Fitting a nanobody to a Streptomyces TlpA family disulfide reductase

This site on a TlpA family protein disulfide reductase from an unclassified Streptomyces poses a mixed chemical problem. A strand offers backbone hydrogen bonds, neighboring helices offer greasy leucines, and charges of both signs lie around them. A binder has to cover the nonpolar surface without stranding polar groups away from water.

The target sequence: MTGTAIDGRPIAVHDYRGNVLVVNAWASWCGPCRAEARDFSAVNTTLHTRGVRVMGVDTDASGAAGAAFAREHHVTYRSLHDPRTAQLLRIPKRLVSPQGYPYTFIVDRQGRIAAARMGQISRAELTALVEPLL

The starting nanobody: QVQLQESGGGLVQAGGSLRLSCAASGNLSSDYSMGWYRQAPGKEREFVASIDSRGYTIYADSVKGRFTISRDNAKNTVYLQMNSLKPEDTAVYYCAVGRGGLFVDPRIVRYWGQGTQVTVSS

Modelled complex:
């Protein structure tokens, strides 16, 4: 996955190689996405030194809407802006629920998808999925 | 410790059906996922299907539309309904319990069953 982040700068999944990467598909209008945002920020911050990173994928039509959400919720990680889901559609369909945000998938240090979660995920649940890959 | 007991394997002709069951017992967390992997002779163990505690499912592409995973949370039991079986489905099928998410990579699996043989004759 590669493109422009909601901060206007380039972003790509391959820039995270060597880390366990948590990829979270979200939208600013999504209630459960708002509820989980701080948990993803906490994972991004507290597991950073153990080689964990979070990358969001913002599916809002407007990058400004996603950026406003990130500021409001103090999101600590960068998000790819993917308003037409062109990058999300590159993921095997069996791992994606295009009918519902949020969803999350875990990429190992070698860039292979190891796990997925459809719907909201807590900090504890997310940590449990990441731990065996560290 | 969690114990997994698989059943339902056997010999079936191509085009036939089997239903696998796996009952989990022991000290399970409130949020766990279940699934199935398979391993044919000379091949690596491969993902077949998983189902999380909320009922979301994923399938390997090779079985989608033919296999159905389901679970009975009251019995801590996962099922795999296998229809339209092909000789390529011949393998040892392993029950798996994981850490609450839909798993693909076997490293996410916490507990494995001993396996049950499924043989599909042509």
């Amino acid at each position: 996955m590669t493109g422009t982040a909601i901060d206007g700068r380039p972003i790509a999944v391959h820039d995270y190689r060597g880390n366990v990467l948590v990829v979270n598909a979200w939208a600013s209008w999504c209630g459960p996405c708002r509820a989980e945002a701080r948990d993803f920020s906490a994972v991004n911050t507290t597991l950073h030194t153990r080689g964990v990173r979070v990358m969001g994928v913002d599916t809002d039509a407007s990058g400004a809407a996603g950026a406003a959400f990130a500021r409001e919720h103090h999101v600590t990680y960068r998000s790819l802006h993917d308003p037409r889901t062109a990058q999300l559609l590159r993921i095997p369909k069996r791992l994606v629920s295009p009918q519902g945000y949020p969803y999350t998938f875990i990429v190992d240090r070698q860039g292979r998808i190891a796990a997925a979660r459809m719907g909201q995920i807590s900090r504890a649940e997310l940590t449990a999925l990441v731990e065996p890959l560290l | 410790q969690v114990q997994l007991q698989e059943s339902g394997g056997g010999l079936v002709q191509a085009g036939g059906s089997l239903r696998l069951s796996c009952a989990a017992s022991g000290n399970l967390s409130s949020d766990y996922s279940m699934g199935w992997y398979r391993q044919a002779p000379g091949k690596e163990r491969e993902f077949v299907a998983s189902i999380d505690s909320r009922g979301y499912t994923i399938y390997a592409d090779s079985v989608k539309g033919r296999f159905t995973i389901s679970r009975d949370n009251a019995k801590n039991t996962v099922y795999l309904q296998m229809n339209s079986l092909k000789p390529e489905d011949t393998a040892v099928y392993y029950c798996a319990v994981g850490r609450g998410g839909l798993f693909v990579d076997p490293r996410i699996v916490r507990y494995w069953g001993q396996g049950t043989q499924v043989t599909v004759s042509s």

Residues are numbered sequentially along each chain, not by an antibody scheme. Nothing here is measured: every structure and every effect on binding comes from a model. Each mutant is built on, and compared with, the best design so far, called the incumbent.

1. Changing Arg107 to Gly in the nanobody's CDR3 loop is predicted to diminish binding sharply. The arginine forms a salt bridge with target Asp108 and rests against target Leu133, despite the like charge of target Arg112 nearby. Glycine can supply neither contact, and the mutant has no reliable docking position.

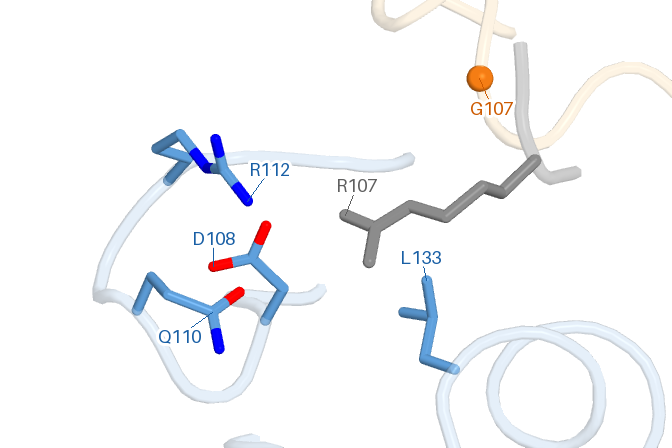
Arg107 to Gly near target Asp108, Arg112 and Leu133, with the old side chain gray, the new one orange and target residues blue. Dashes in these pictures mark polar contacts in a single prediction; a bond that most other predictions lack is treated as absent in the text.

2. With Asp105 to Trp, also in CDR3, the design ranks worse. The aspartate sits near the like-charged target Asp108, but it packs against target Ala114 and shares a backbone hydrogen bond with it. The mutant's placement is uncertain; perhaps the bulky indole costs more than removing the repulsion gains.

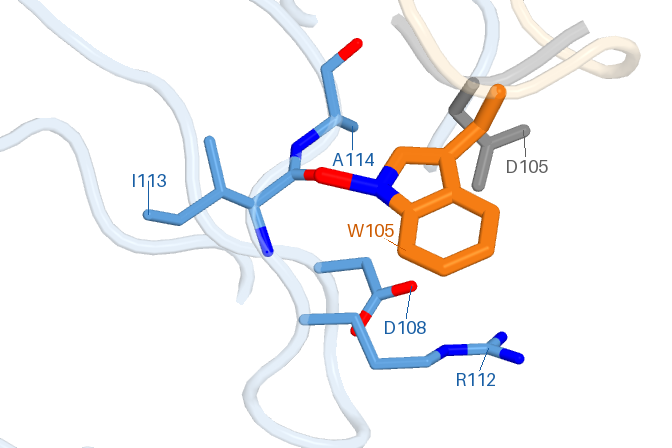
Asp105 to Trp, with target Asp108, Arg112, Ile113 and Ala114.

3. Pairing Arg54 to Tyr in CDR2 with Gly101 to Met in CDR3 lowers predicted affinity. Arg54 hydrogen-bonds to the backbone of target Gln120, whereas tyrosine finds no lasting contact. Methionine reaches target Ala115, Ala116, Arg117, Ile121 and Leu129, far beyond the glycine's light touch, but binder Leu102 loses its packing on target Met118. Either edit could be responsible.

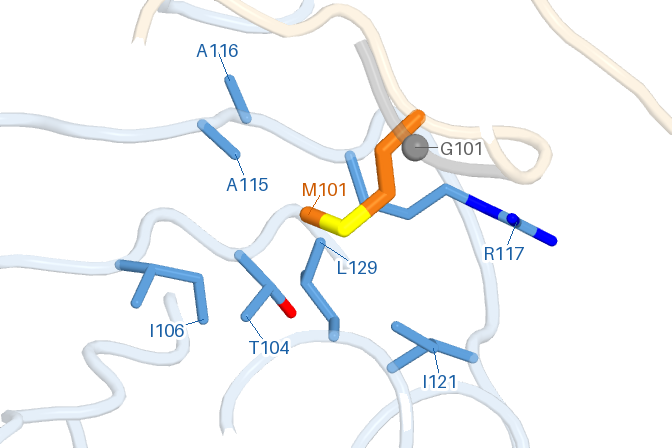
Gly101 to Met among target Ala115, Ala116, Arg117, Ile121 and Leu129.

4. Leu102 to Pro in CDR3 is predicted to destabilize the complex severely. Leucine makes a backbone hydrogen bond with target Ala116 and lies against that residue and target Met118. Proline has no amide hydrogen and restricts the backbone, so it probably spoils the pairing with the strand. No convincing binding mode emerges.

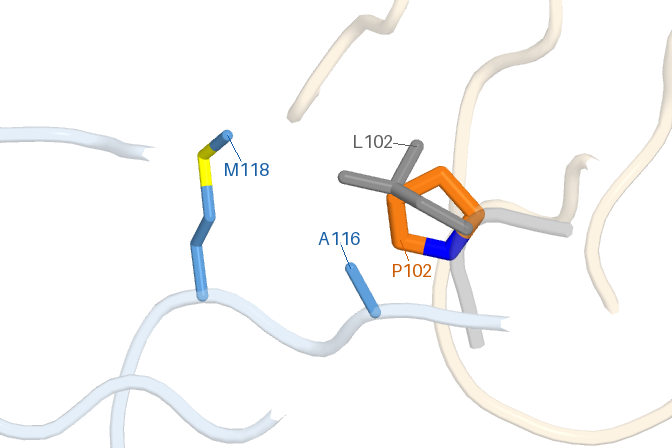
Leu102 to Pro, laid onto the earlier design's pose, beside target Ala116 and Met118.

5. A mutant combining Val104 to Thr and Arg107 to Ser, both in CDR3, ranks far worse and cannot be placed with confidence. Val104 shares a backbone hydrogen bond with target Ala114, which threonine could in principle keep. Serine gives up the charge that pairs with target Asp108. That may be enough to explain the drop, though the threonine's share is unknown.

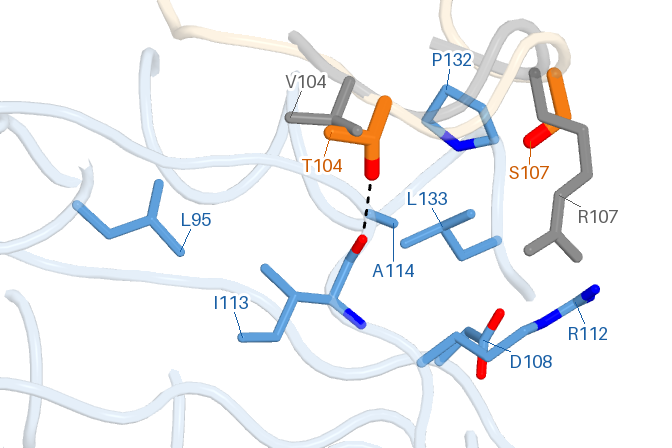
Val104 to Thr and Arg107 to Ser, with target Leu95, Asp108, Ala114 and Leu133.

6. Predicted affinity is much lower for Arg107 to Leu. Leucine might seem a good neighbor for target Leu133, but it cannot form the salt bridge to target Asp108, and the docking is again unresolved. Together with the glycine result, this suggests that the position needs arginine's charge and reach.

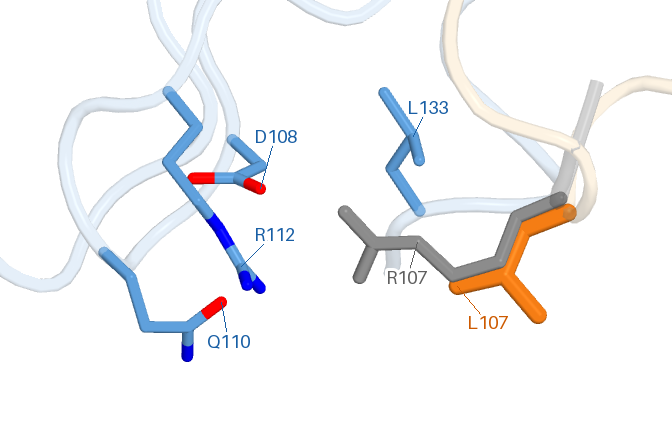
Arg107 to Leu near target Asp108, Gln110, Arg112 and Leu133.

7. Ile58 to Phe, in CDR2, leaves the ranking about the same. Isoleucine leans on target Arg94 and Leu95, and the larger ring keeps both while adding target Pro92. The patch appears to accept either hydrophobic shape without rewarding the extra contact, so Ile58 stays.

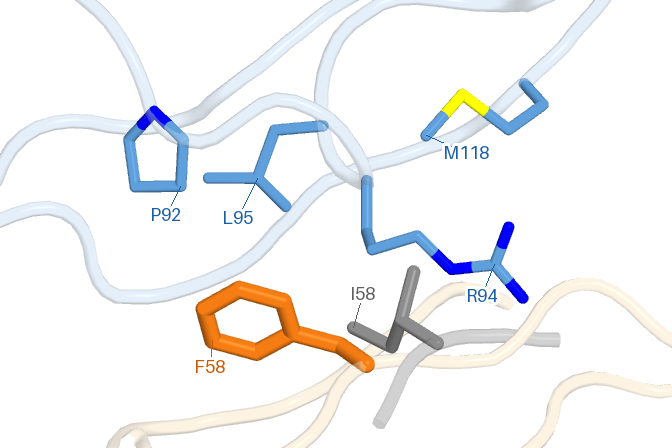
Ile58 to Phe against target Pro92, Arg94 and Leu95.

8. Arg54 to Trp, made alone, is predicted to diminish binding. It removes a positive charge from beside target Arg117, but also the side chain that reaches the backbone of target Gln120, and the mutant's orientation becomes doubtful. As the tyrosine also hints, a flexible hydrogen-bond donor may suit this spot better than an aromatic ring.

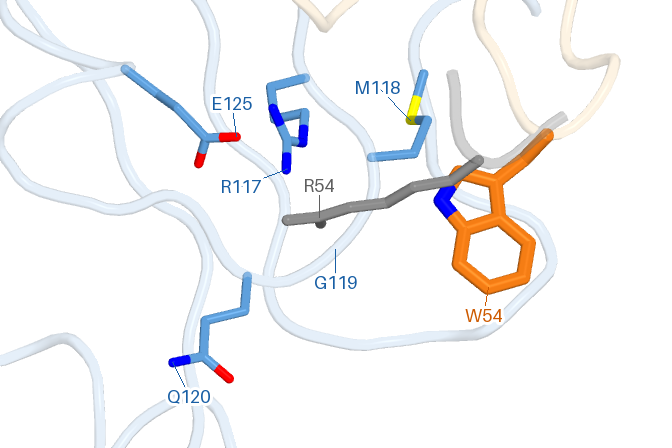
Arg54 to Trp, with target Arg117, Met118, Gln120 and Glu125.

9. The CDR3 edit Ile108 to Arg ranks far worse. The binder's isoleucine nestles against target Ala114, Ala115 and Leu133, all nonpolar. Forcing a charge into that patch probably carries a heavy cost in lost hydration, and the model finds no dependable fit.

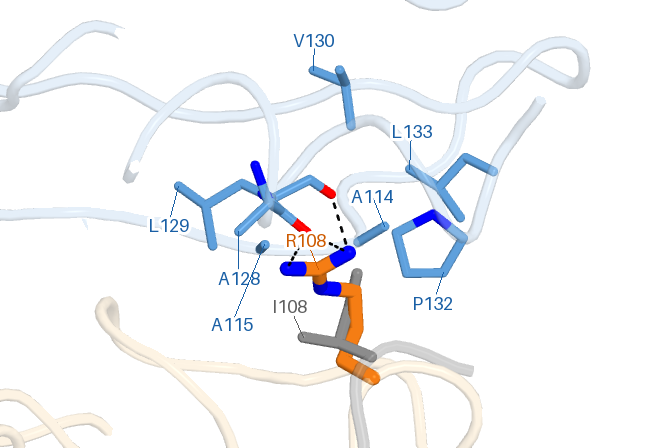
Ile108 to Arg among target Ala114, Ala115, Leu129 and Leu133.

10. Together, Arg107 to Pro and Ile108 to Thr are predicted to destabilize the complex greatly. Proline removes the partner for target Asp108, while threonine brings a smaller, more polar group to the patch around target Leu133. With no trustworthy structure and two simultaneous edits, their effects cannot be separated.

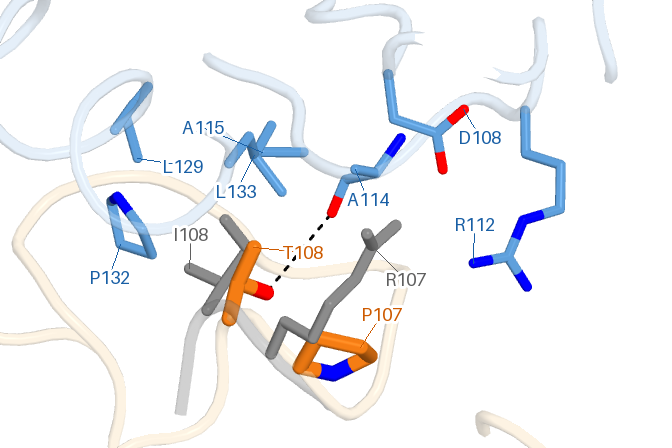
Arg107 to Pro and Ile108 to Thr, with target Asp108, Ala114, Ala115 and Leu133.

11. Val104 to Ile is predicted to boost binding, and this mutant becomes the incumbent. The backbone hydrogen bond with target Ala114 is present before and after, so the contacts do not explain the gain. Isoleucine keeps valine's strand-friendly branching, and its extra carbon may fill space a little better.

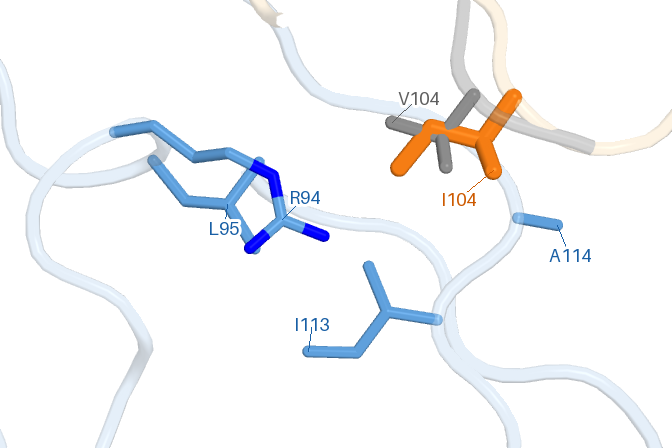
Val104 to Ile near target Arg94, Leu95, Ile113 and Ala114.

12. Tyr56 to Asn and Tyr59 to Leu, both in CDR2, leave predicted affinity essentially unchanged. In the incumbent, Tyr56 lies against target Pro98, Gln99 and Met118; asparagine keeps only Met118. Position 59 just grazes target Arg94 with either side chain. The lost ring contacts seem dispensable in this pairing, but neither edit is kept.

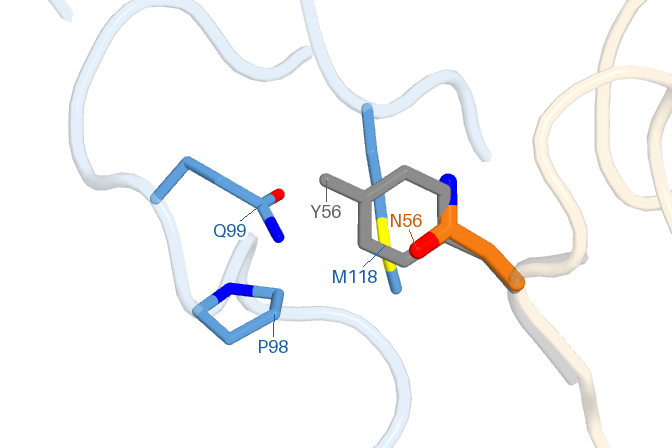
Tyr56 to Asn beside target Pro98, Gln99 and Met118.

13. Ile108 to Leu ranks better and is carried forward. Leucine still covers target Ala114 and Ala115 but trades target Leu133 for Leu129. Binder Asp105 picks up Leu133, while binder Leu102 slips off target Met118. Unlike arginine, leucine keeps the patch nonpolar, and its different branching may fit better between strand and helix.

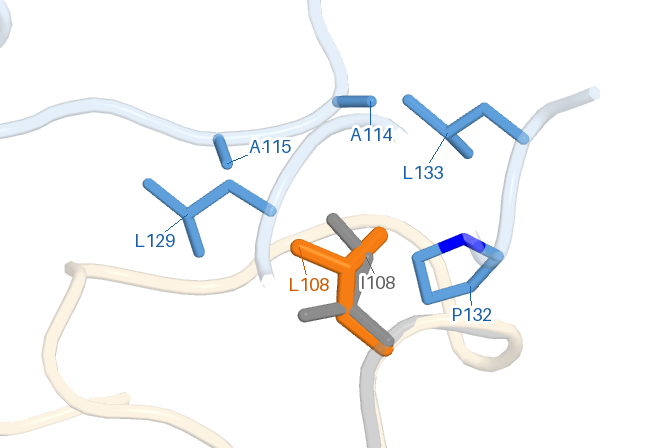
Ile108 to Leu among target Ala114, Ala115, Leu129 and Leu133.

14. Tyr32 to Asp, in CDR1, makes no real difference to predicted binding and is not retained. Neither side chain stays in touch with the target. Nearby, binder Asp31 loses its salt bridge to target Arg117 as binder Arg54 settles against that residue, so the bridge seems either minor or replaceable.

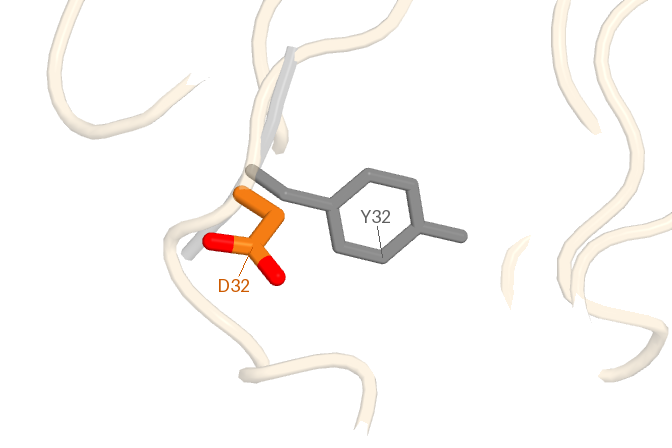
Tyr32 to Asp, with no target residue close enough to be drawn.

15. Predicted affinity is higher with Arg99 to Pro in CDR3, giving a new incumbent. Arginine touches target Ala128; proline keeps that contact and adds target Leu129, and binder Leu102 regains target Met118. A compact nonpolar ring plausibly suits this helix face and may also steady the loop.

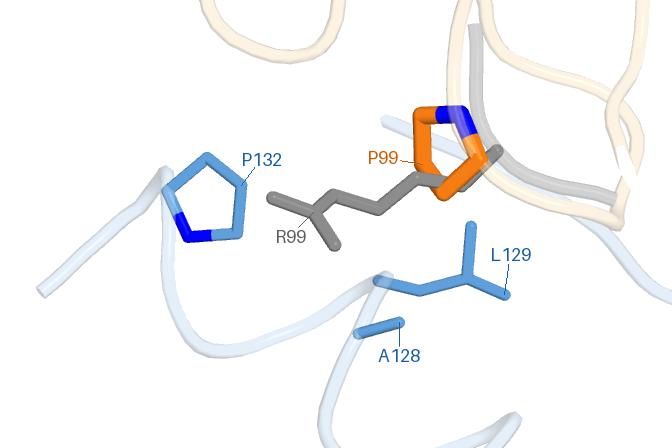
Arg99 to Pro against target Ala128, Leu129 and Pro132.

16. Gly100 to Pro plus Phe103 to Pro, both in CDR3, is predicted to stabilize the complex, and both edits are kept. Position 100 goes from brushing target Leu129 to brushing Arg117 and Glu125 as well, while position 103 remains only lightly against target Ala114 and Ala115. Binder Ile104 gains packing on Ala115. The prolines may hold the loop in its binding shape, though neither can be credited alone.

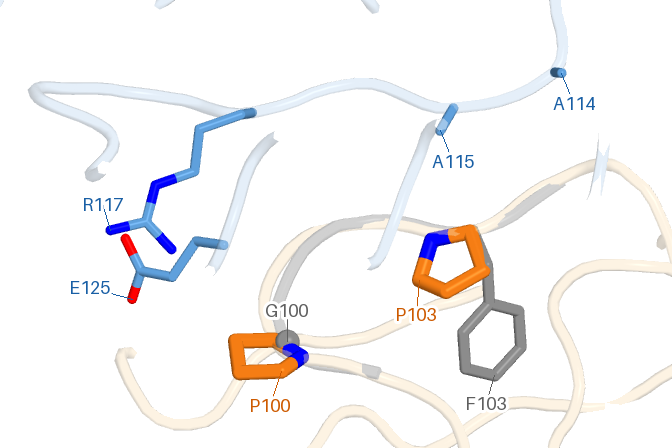
Gly100 to Pro and Phe103 to Pro, with target Ala114, Ala115, Arg117 and Glu125.

The best design overall carries Arg99 to Pro, Gly100 to Pro, Phe103 to Pro, Val104 to Ile and Ile108 to Leu. It ranks far better than the start, and its predicted interface is confident.

Its sequence: QVQLQESGGGLVQAGGSLRLSCAASGNLSSDYSMGWYRQAPGKEREFVASIDSRGYTIYADSVKGRFTISRDNAKNTVYLQMNSLKPEDTAVYYCAVGPPGLPIDPRLVRYWGQGTQVTVSS

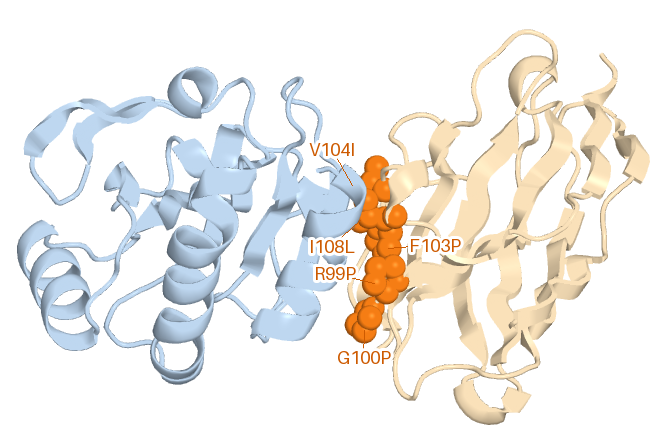
The whole final complex, with the target pale blue, the binder pale orange and side chains that differ from the start as orange spheres.

The predictions favor a binder whose CDR3 pairs with the target's strand, with Leu102 hydrogen-bonded through its backbone to target Ala116, and Ile104 and a small residue such as Asp105 to target Ala114. They favor arginine at 107 for target Asp108, and leucine at 108, which ends up against target Leu129, Pro132 and Leu133. Proline is favored at 99, and at 100 and 103 as a pair.

Outside CDR3, the modelled complex keeps Arg54 as a hydrogen-bond donor, now to the backbone of target Met118, and framework Asp61 in an untested salt bridge with target Arg94. Binder positions 32, 56, 58 and 59 look more forgiving. The predictions argue against proline at 102, tryptophan at 54 or 105, a positive charge at 108, and any of the tested replacements for Arg107.